Designing a minibinder against the CRP-like protein Clp

The target is the CRP-like protein Clp from Neorhodopirellula pilleata, possibly just one domain of it.

Target sequence: MVESQIQWFRKIPAFGGLRAATLQWIQERSVQRMVAQGEFFFREGDPGESLYVMVSGAAEVIRMRGDQSVTLGVMGVGDCFGEMSLIDFCSRSASVVARTDCEAIEVARSTLGKLYRENAEEYAIIMMNLGREVSRRLRKADDRLFMIDRDGFAPSV

Starting 64-residue minibinder: SKKLRMIIHFFYKIFDWLYNEKNKGKRITLEYSDDEIPVKLKLTRKEAIGLFPFLLKELYKVVN

The predicted pose of the binder on its target:
Amino acid sequence: MVESQIQWFRKIPAFGGLRAATLQWIQERSVQRMVAQGEFFFREGDPGESLYVMVSGAAEVIRMRGDQSVTLGVMGVGDCFGEMSLIDFCSRSASVVARTDCEAIEVARSTLGKLYRENAEEYAIIMMNLGREVSRRLRKADDRLFMIDRDGFAPSV
Amino acid sequence: SKKLRMIIHFFYKIFDWLYNEKNKGKRITLEYSDDEIPVKLKLTRKEAIGLFPFLLKELYKVVN
């Protein structure tokens, strides 16, 4: 019941290292979403206000190029999508459409804003997890451009 | 760009500073002088935590 939803939350990379009490606090403020086959979780261009964890079903990540769609990936059980929208105040960069009937858990960005106000240290853990992912991608890009060759830019990795 | 280098500098400075518990209770000074307009900010721990997502947003644009 409560513990079964927590197992899904532990699979979210951004939530790694949070205390069980914090995961429970977030779960209590999360929403179950049912999305029927062929319907969208969100469309490219929509405001990015939540992340989702797939509990059952499958969905496609697509982006429109002109009048044609391009499949970027498939989300299945246990996958997390929309995770970077927790820090991105911009619109969705892709659409997510259900390939089957789907059940997912939705965590709003506003829930994390409340976490910041009530427990800034646990919020910091989430931000640092997202920061590690962004740092990893940035280092990959920088290898080709030498953008981070100044002393003291990267902490000892 | 120069703006991006400043954002990367602040990102890693806050990241390292937050990780080190010896900085608990201290303010962090963020300062960058290679810009046309020097930037200097003095932040509490909570304020630095609150700034972090804005730095992440800018970096995310670059790596996406």

The site is mostly helical, spanning target Y116 to L138, along with M84, I87, the loop residues D88 and F89, and the C-terminal tail. The binder faces it with two helices. Below, residues numbered up to 64 are the binder's, and higher numbers are the target's. All structures and effects come from computation, and none was measured. Each trial is made on, and compared with, the best design so far.

Trial 1. What do I8V and I49Y do to the starting design?

Result: They are expected to hurt greatly and are not kept. Binder I8, in the first helix, lay against target I148, while I49, in the second, sat among Y116, A120, Y123 and A124. The variant has no reliable modelled position. Tyrosine may be too large for the space beside the two alanines, although I8V could also contribute.

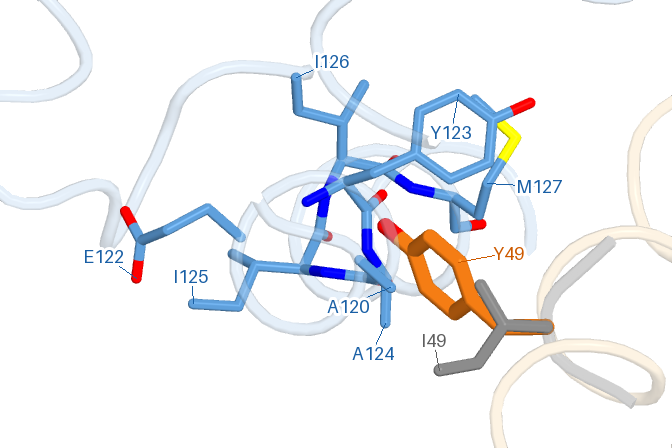
I49Y laid onto the earlier design's pose near target A120, Y123 and A124, with the old side chain gray, the new one orange and target residues blue. Only one of the repeated predictions is pictured each time, with dashes for its possible hydrogen bonds; only those that persist from model to model count as bonds in the text.

Trial 2. How does the design respond to T29N and P53V?

Result: This pair is expected to help, and it becomes the best design so far. Strand position 29 has no lasting target contact before or after. In the second helix, P53 touched target M127, and V53 reaches both M127 and I87. Binder K24 also meets E121, while L59 leaves V134. Valine plausibly suits this nonpolar patch and restores a backbone hydrogen bond that proline cannot donate, but its share of the gain is not isolated.

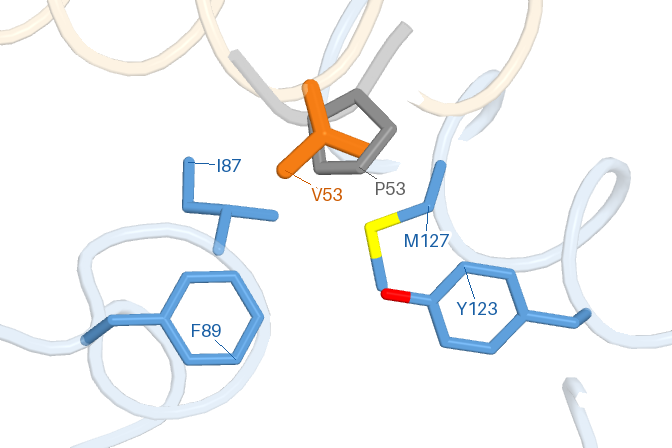
P53V with target I87, F89, Y123 and M127.

Trial 3. What follows from L56F with L59N, both in the second helix?

Result: The changes are expected to hurt badly and are dropped. Binder L56 nestled among target I87, L130, G131 and V134, and L59 rested on L138. The new complex cannot be modelled with confidence. A rigid ring may crowd the first spot, and a polar amide may be a poor partner for leucine at the second.

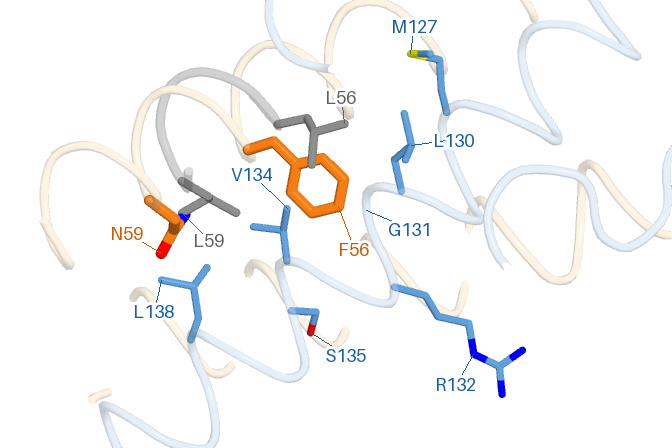
L56F and L59N near target L130, G131, V134 and L138.

Trial 4. What happens with Y12L and G50S?

Result: These are expected to hurt severely, so neither stays. Binder Y12, in the first helix, lay against target S135 and hydrogen-bonded to it, while G50, in the second, only grazed Y116. No dependable arrangement emerges for the variant. Leucine has no hydrogen-bonding side chain, and serine adds bulk where there was none, so either could be responsible.

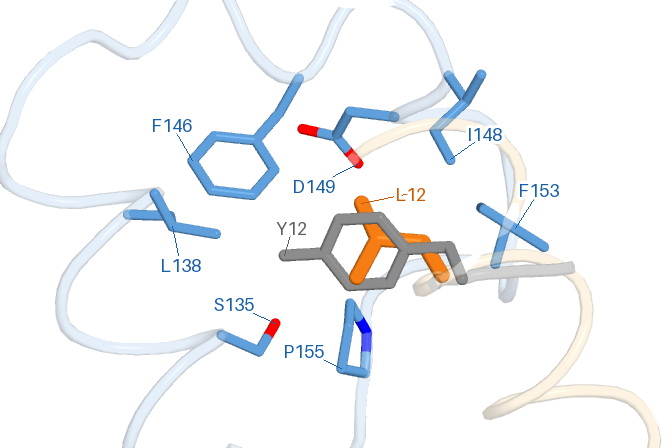
Y12L near target S135, L138 and F153.

Trial 5. How do I8T and K57R fare?

Result: Together they are expected to help, and both are carried forward. Position 8 by now has no stable target contact, and threonine adds none. In the second helix, K57 touched target C90 and formed a salt bridge with D88, whereas R57 lies against I87 and F89. Binder V53 gains Y123, and Y60 gains I87 and D88. Arginine's broad, flat end may make up for the lost salt bridge through packing, though I8T could also matter.

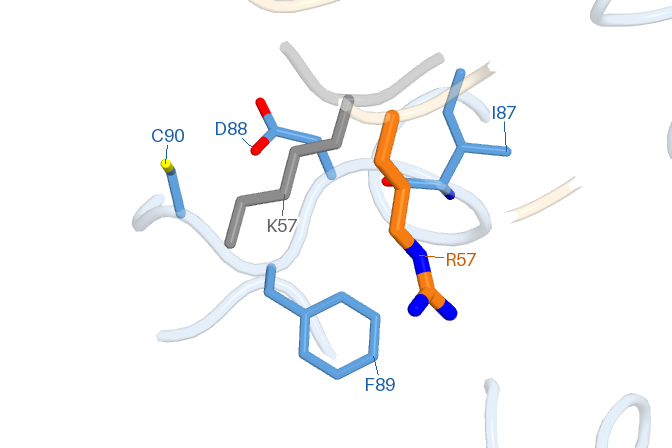
K57R with target I87, D88, F89 and C90.

Trial 6. What is the effect of L56F with R57W?

Result: The pair is expected to hurt a great deal and is discarded. Binder L56 met target I87, M127, L130, G131 and V134, with R57 next door on I87 and F89. With both replaced, the binder's placement is uncertain. Adjacent aromatic rings may overfill this area, and L56F has now appeared with different partners in two poor variants.

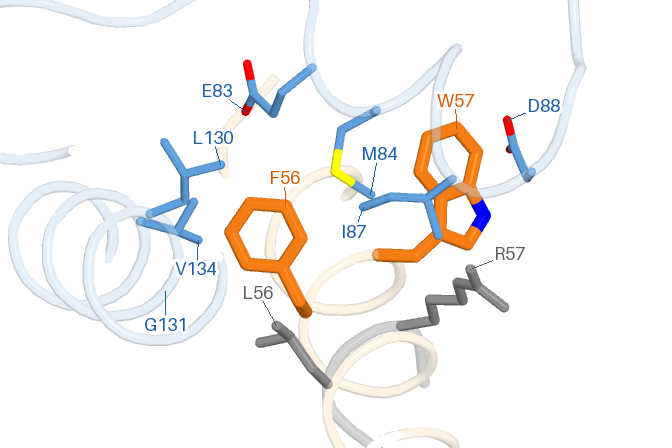
L56F and R57W near target I87, D88, L130 and V134.

Trial 7. What comes of Y60M and V63I, near the end of the second helix?

Result: They are expected to hurt substantially and are left behind. Binder Y60 covered target M84, I87, D88 and V134, but M60 keeps only M84 and V134. I63 touches R137 and L138 just as valine did, and Y12 picks up F153. A narrow methionine probably covers this patch less well than a ring, though the larger residue at 63 may also cost something.

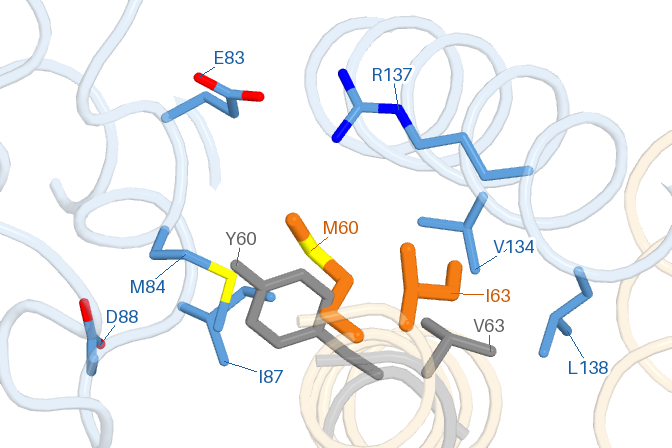
Y60M and V63I with target M84, I87, D88, V134, R137 and L138.

Trial 8. How do L18V and F52L affect the design?

Result: Shortening both side chains is expected to hurt sharply, and the best design so far stands. Binder L18, in the first helix, only brushed target M128, while F52, in the second, lay across M127 and M128. The variant finds no trustworthy placement. Aromatic rings pair well with methionine, so losing F52 is a plausible cause, though L18V may also weaken the helix.

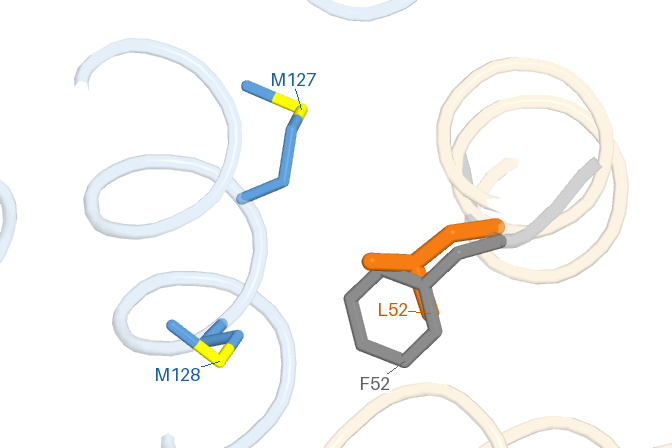
F52L beside target M127 and M128.

Trial 9. What do Y19F and R57S bring?

Result: This combination is expected to hurt heavily and is not adopted. In the first helix, F19 retains tyrosine's contact with target M128 and adds R132. S57 keeps F89 but loses I87, which binder Y60 also leaves as V53 gains it. Serine may be too short to cover the patch as arginine did, although the missing hydroxyl at 19 could matter too.

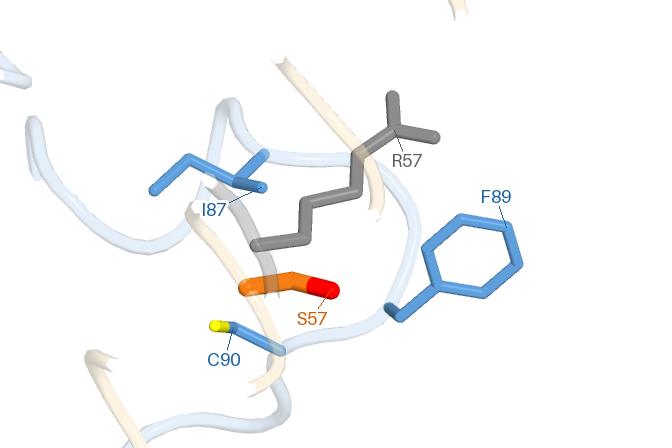
R57S with target I87, F89 and C90.

Trial 10. What happens when Y12W is paired with R45M?

Result: The two are expected to hurt greatly, and both are dropped. W12 still touches target S135, but without the hydrogen bond. In the second helix, M45 still touches E121 but cannot form arginine's salt bridge. Binder K24 makes a salt bridge to E121 instead, and K46 loses its packing against Y116. Touching the same residues seems not to replace the original polar pairings.

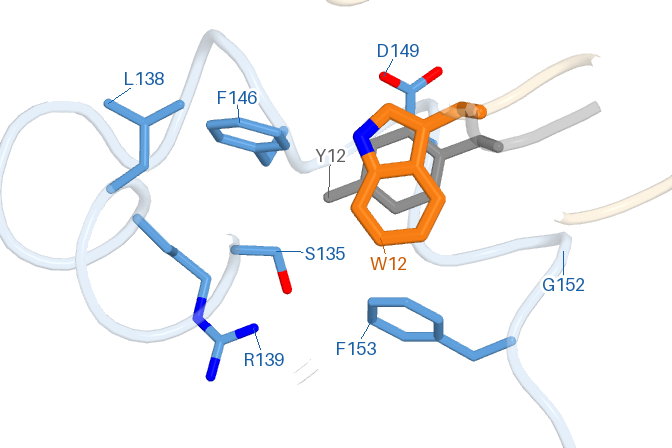
Y12W near target S135, L138, R139 and F153.

Trial 11. How does the design take V53Q and L59H?

Result: They are expected to hurt badly and go no further. Binder V53 sat against target Y123 and M127, and L59 against L138. The model cannot place the variant reliably. Both changes bring polar groups to largely nonpolar surfaces, where they may give up water without finding hydrogen-bond partners.

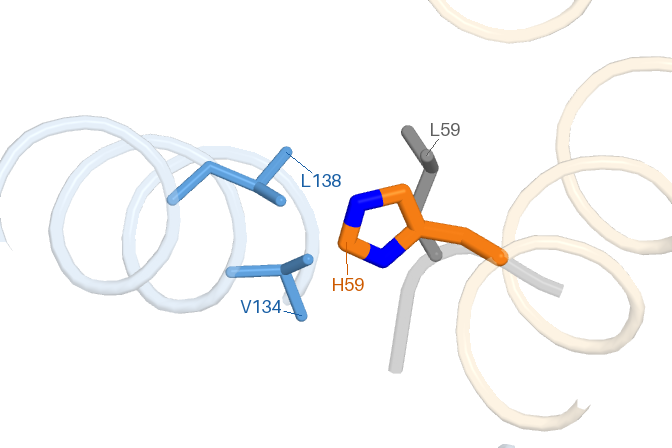
L59H laid onto the earlier design's pose near target V134 and L138.

Trial 12. What is the outcome of L56I with R57N?

Result: Expected to hurt considerably, this pair is set aside. I56 holds target I87, M127 and G131 but loses L130 and V134. N57 trades I87 and F89 for D88, and binder Y60 loses I87 and D88. Isoleucine branches closer to the backbone than leucine and may not reach as deep, while asparagine probably lacks arginine's span.

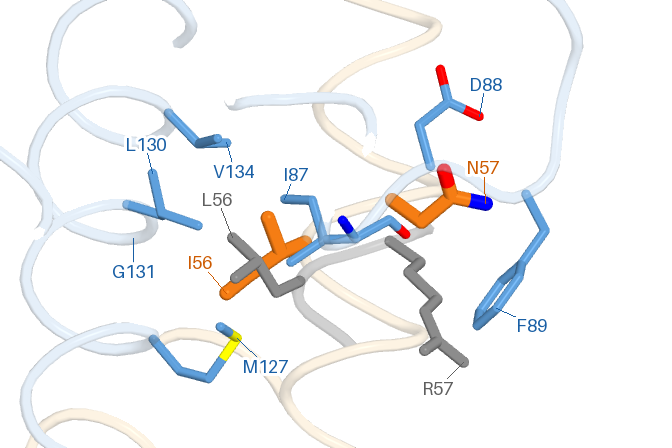
L56I and R57N with target I87, D88, F89, L130 and V134.

Trial 13. What do F15L and I49V do?

Result: The changes are expected to hurt severely and are not retained. Binder F15, in the first helix, lay on target M128 and R132, and I49 filled the space by Y116, A120, Y123 and A124. How the variant would sit is unresolved. Both replacements remain hydrophobic but are smaller, and may leave gaps on both helices.

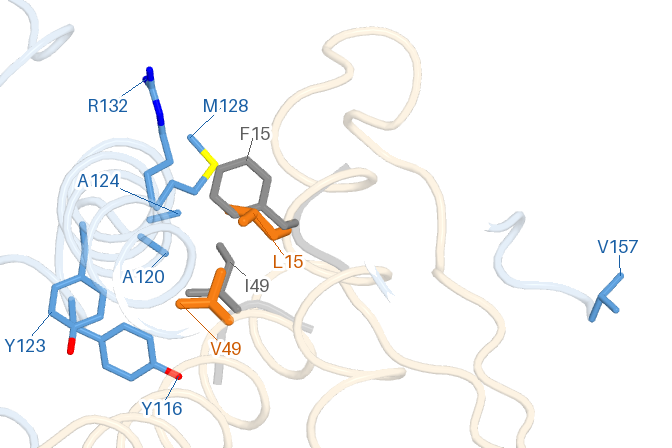
I49V and F15L near target Y116, A120, Y123, A124, M128 and R132.

Trial 14. How do Y19F and V63I fare together?

Result: They are expected to hurt a great deal, leaving the best design so far unchanged. F19 touches target M128 as tyrosine did. I63 keeps R137 and L138 and adds V134, which binder Y60 loses. Isoleucine may nudge the tyrosine aside, but such modest contact shifts do not explain so large a penalty.

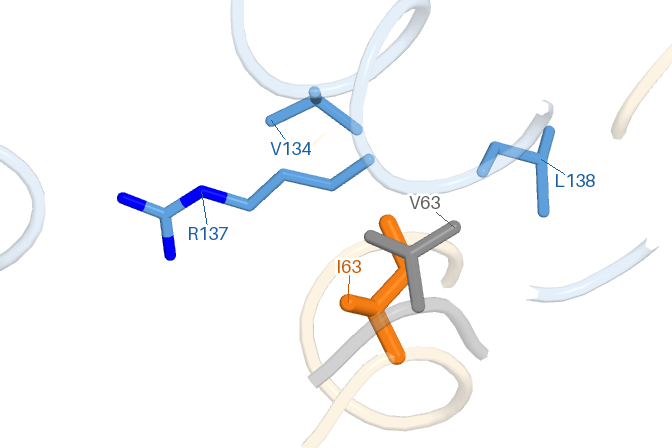
V63I with target V134, R137 and L138.

Trial 15. What follows from R5L and L59M?

Result: This pair is expected to hurt, though less than the other setbacks so far, and is not kept. Position 5, in the first helix, makes no lasting target contact either way. M59 stays against target L138, which binder V62 now also touches. Methionine preserves the nonpolar pairing, and the contacts give no clear reason for the decline.

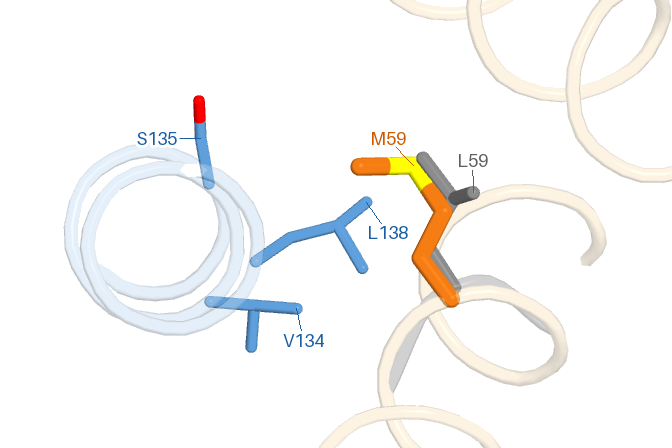
L59M with target V134, S135 and L138.

Trial 16. What is the effect of F15R with R57K?

Result: These are expected to hurt heavily and are rejected. Where F15 lay against target M128 and R132, R15 merely skims M128 and S135. K57 keeps F89 but not I87. Binder L18 gains M128, and Y60 loses V134. Arginine at 15 removes a hydrophobic ring and may be repelled by R132, while the return to lysine may add to the loss.

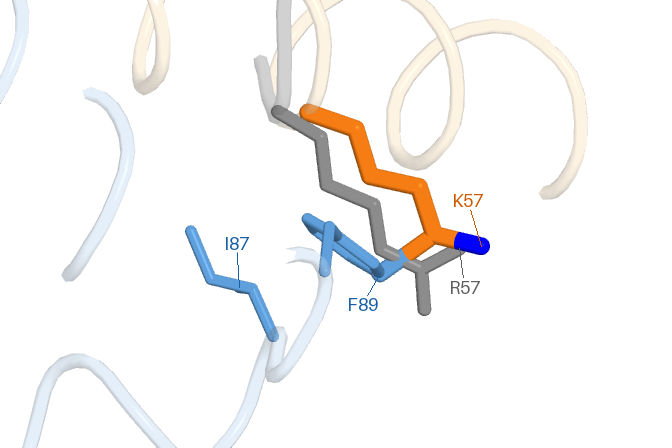
R57K with target I87 and F89.

Trial 17. What comes of Y19A and D35P?

Result: The pair is expected to help and becomes the best design so far. A19 only grazes target M128, which tyrosine had rested on, and binder L18 now settles against that methionine. Loop position 35 has no persistent target contact in either form. Alanine may favor the helix and make room for L18, or proline may stiffen the loop; the trial cannot separate these possibilities.

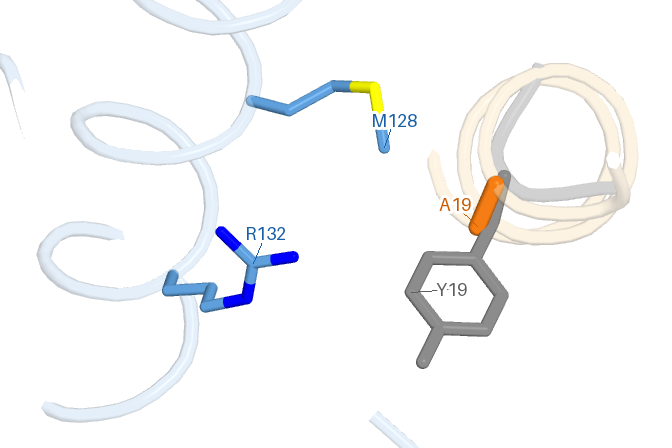
Y19A with target M128 and R132.

Trial 18. How does the design respond to V53L and L56K?

Result: They are expected to hurt greatly, and neither is carried forward. Binder V53 met target Y123 and M127, while L56 sat among I87, L130, G131 and V134. The variant yields no convincing model of the complex. Burying lysine's charge among these nonpolar residues is probably costly, and leucine may be too long at 53.

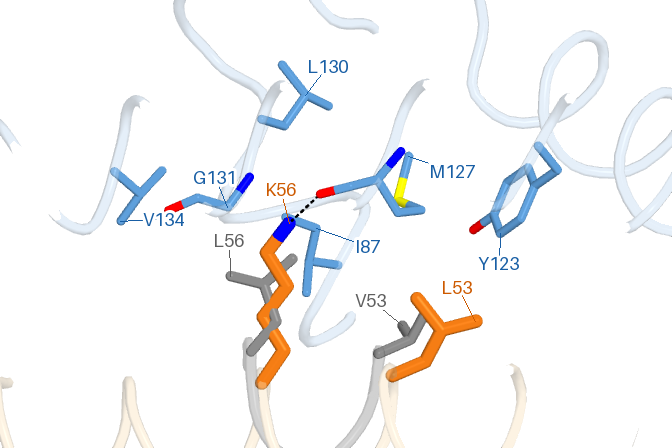
L56K and V53L near target I87, Y123, M127, L130 and V134.

Trial 19. What happens with L56Y and L59M?

Result: The changes are expected to hurt badly and are discarded. Binder L56 occupied the hollow at target I87, L130, G131 and V134, and L59 touched L138. No secure placement is found afterward. L59M accompanied a smaller penalty in trial 15, which suggests that tyrosine's bulk and hydroxyl are the greater problem here.

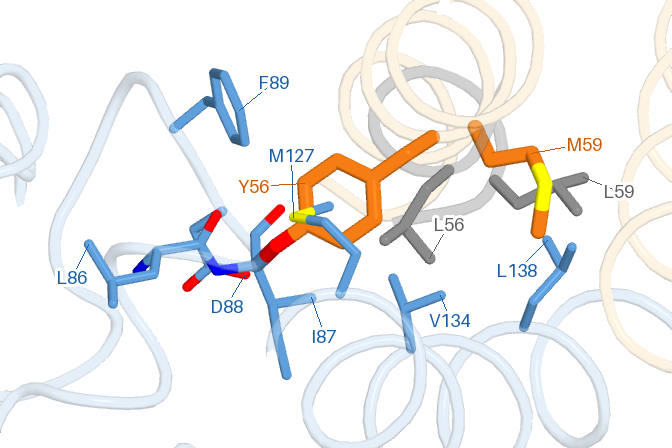
L56Y and L59M near target I87, M127, V134 and L138.

The best design overall comes from trial 17 and carries I8T, Y19A, T29N, D35P, P53V and K57R. It is predicted to be far better than the start, with a confidently modelled interface.

Final sequence: SKKLRMITHFFYKIFDWLANEKNKGKRINLEYSDPEIPVKLKLTRKEAIGLFVFLLRELYKVVN

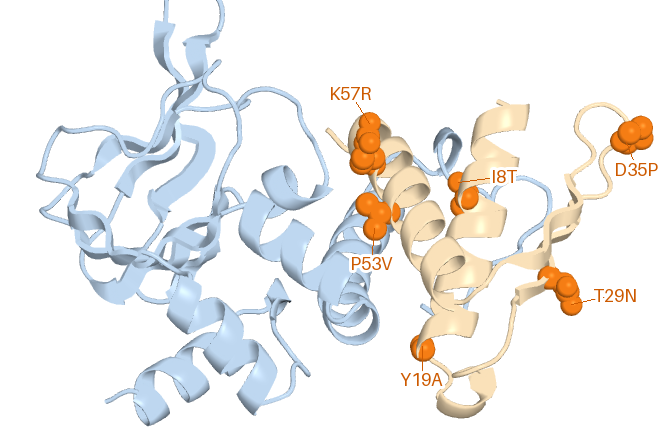
The final complex, with the target pale blue, the binder pale orange and side chains that differ from the start as orange spheres.

Because the changes came in pairs, the lessons for single positions are inferences. The predictions favor a closely fitted hydrophobic face on the binder's second helix: I49 beside target A120 and A124, F52 across M127 and M128, a compact V53 on Y123 and M127, and L56 among I87, L130, G131 and V134. Farther along, they favor a long arginine at 57 against I87 and F89, leucine at 59 on L138, tyrosine at 60 over M84, D88 and V134, and valine at 63 by R137 and L138.

On the first helix, the predictions favor F15 against target M128 and R132, and L18 on M128 with a small alanine beside it, while F11 covers G131. Polar links complete the modelled interface: binder Y12 hydrogen-bonds to S135, R45 forms a salt bridge with E121, the backbone of K46 bonds to Y116, and N64 bonds to R137.

The predictions argue against polar or charged replacements at 15, 53, 56 and 59, aromatic rings at 49 and 56, smaller side chains at 15, 49, 52, 57 and 60, and giving up the polar pairings at 12 and 45. Even leucine to isoleucine at 56 appeared in a much poorer variant, so this surface seems to call for the matching shape as well as hydrophobicity.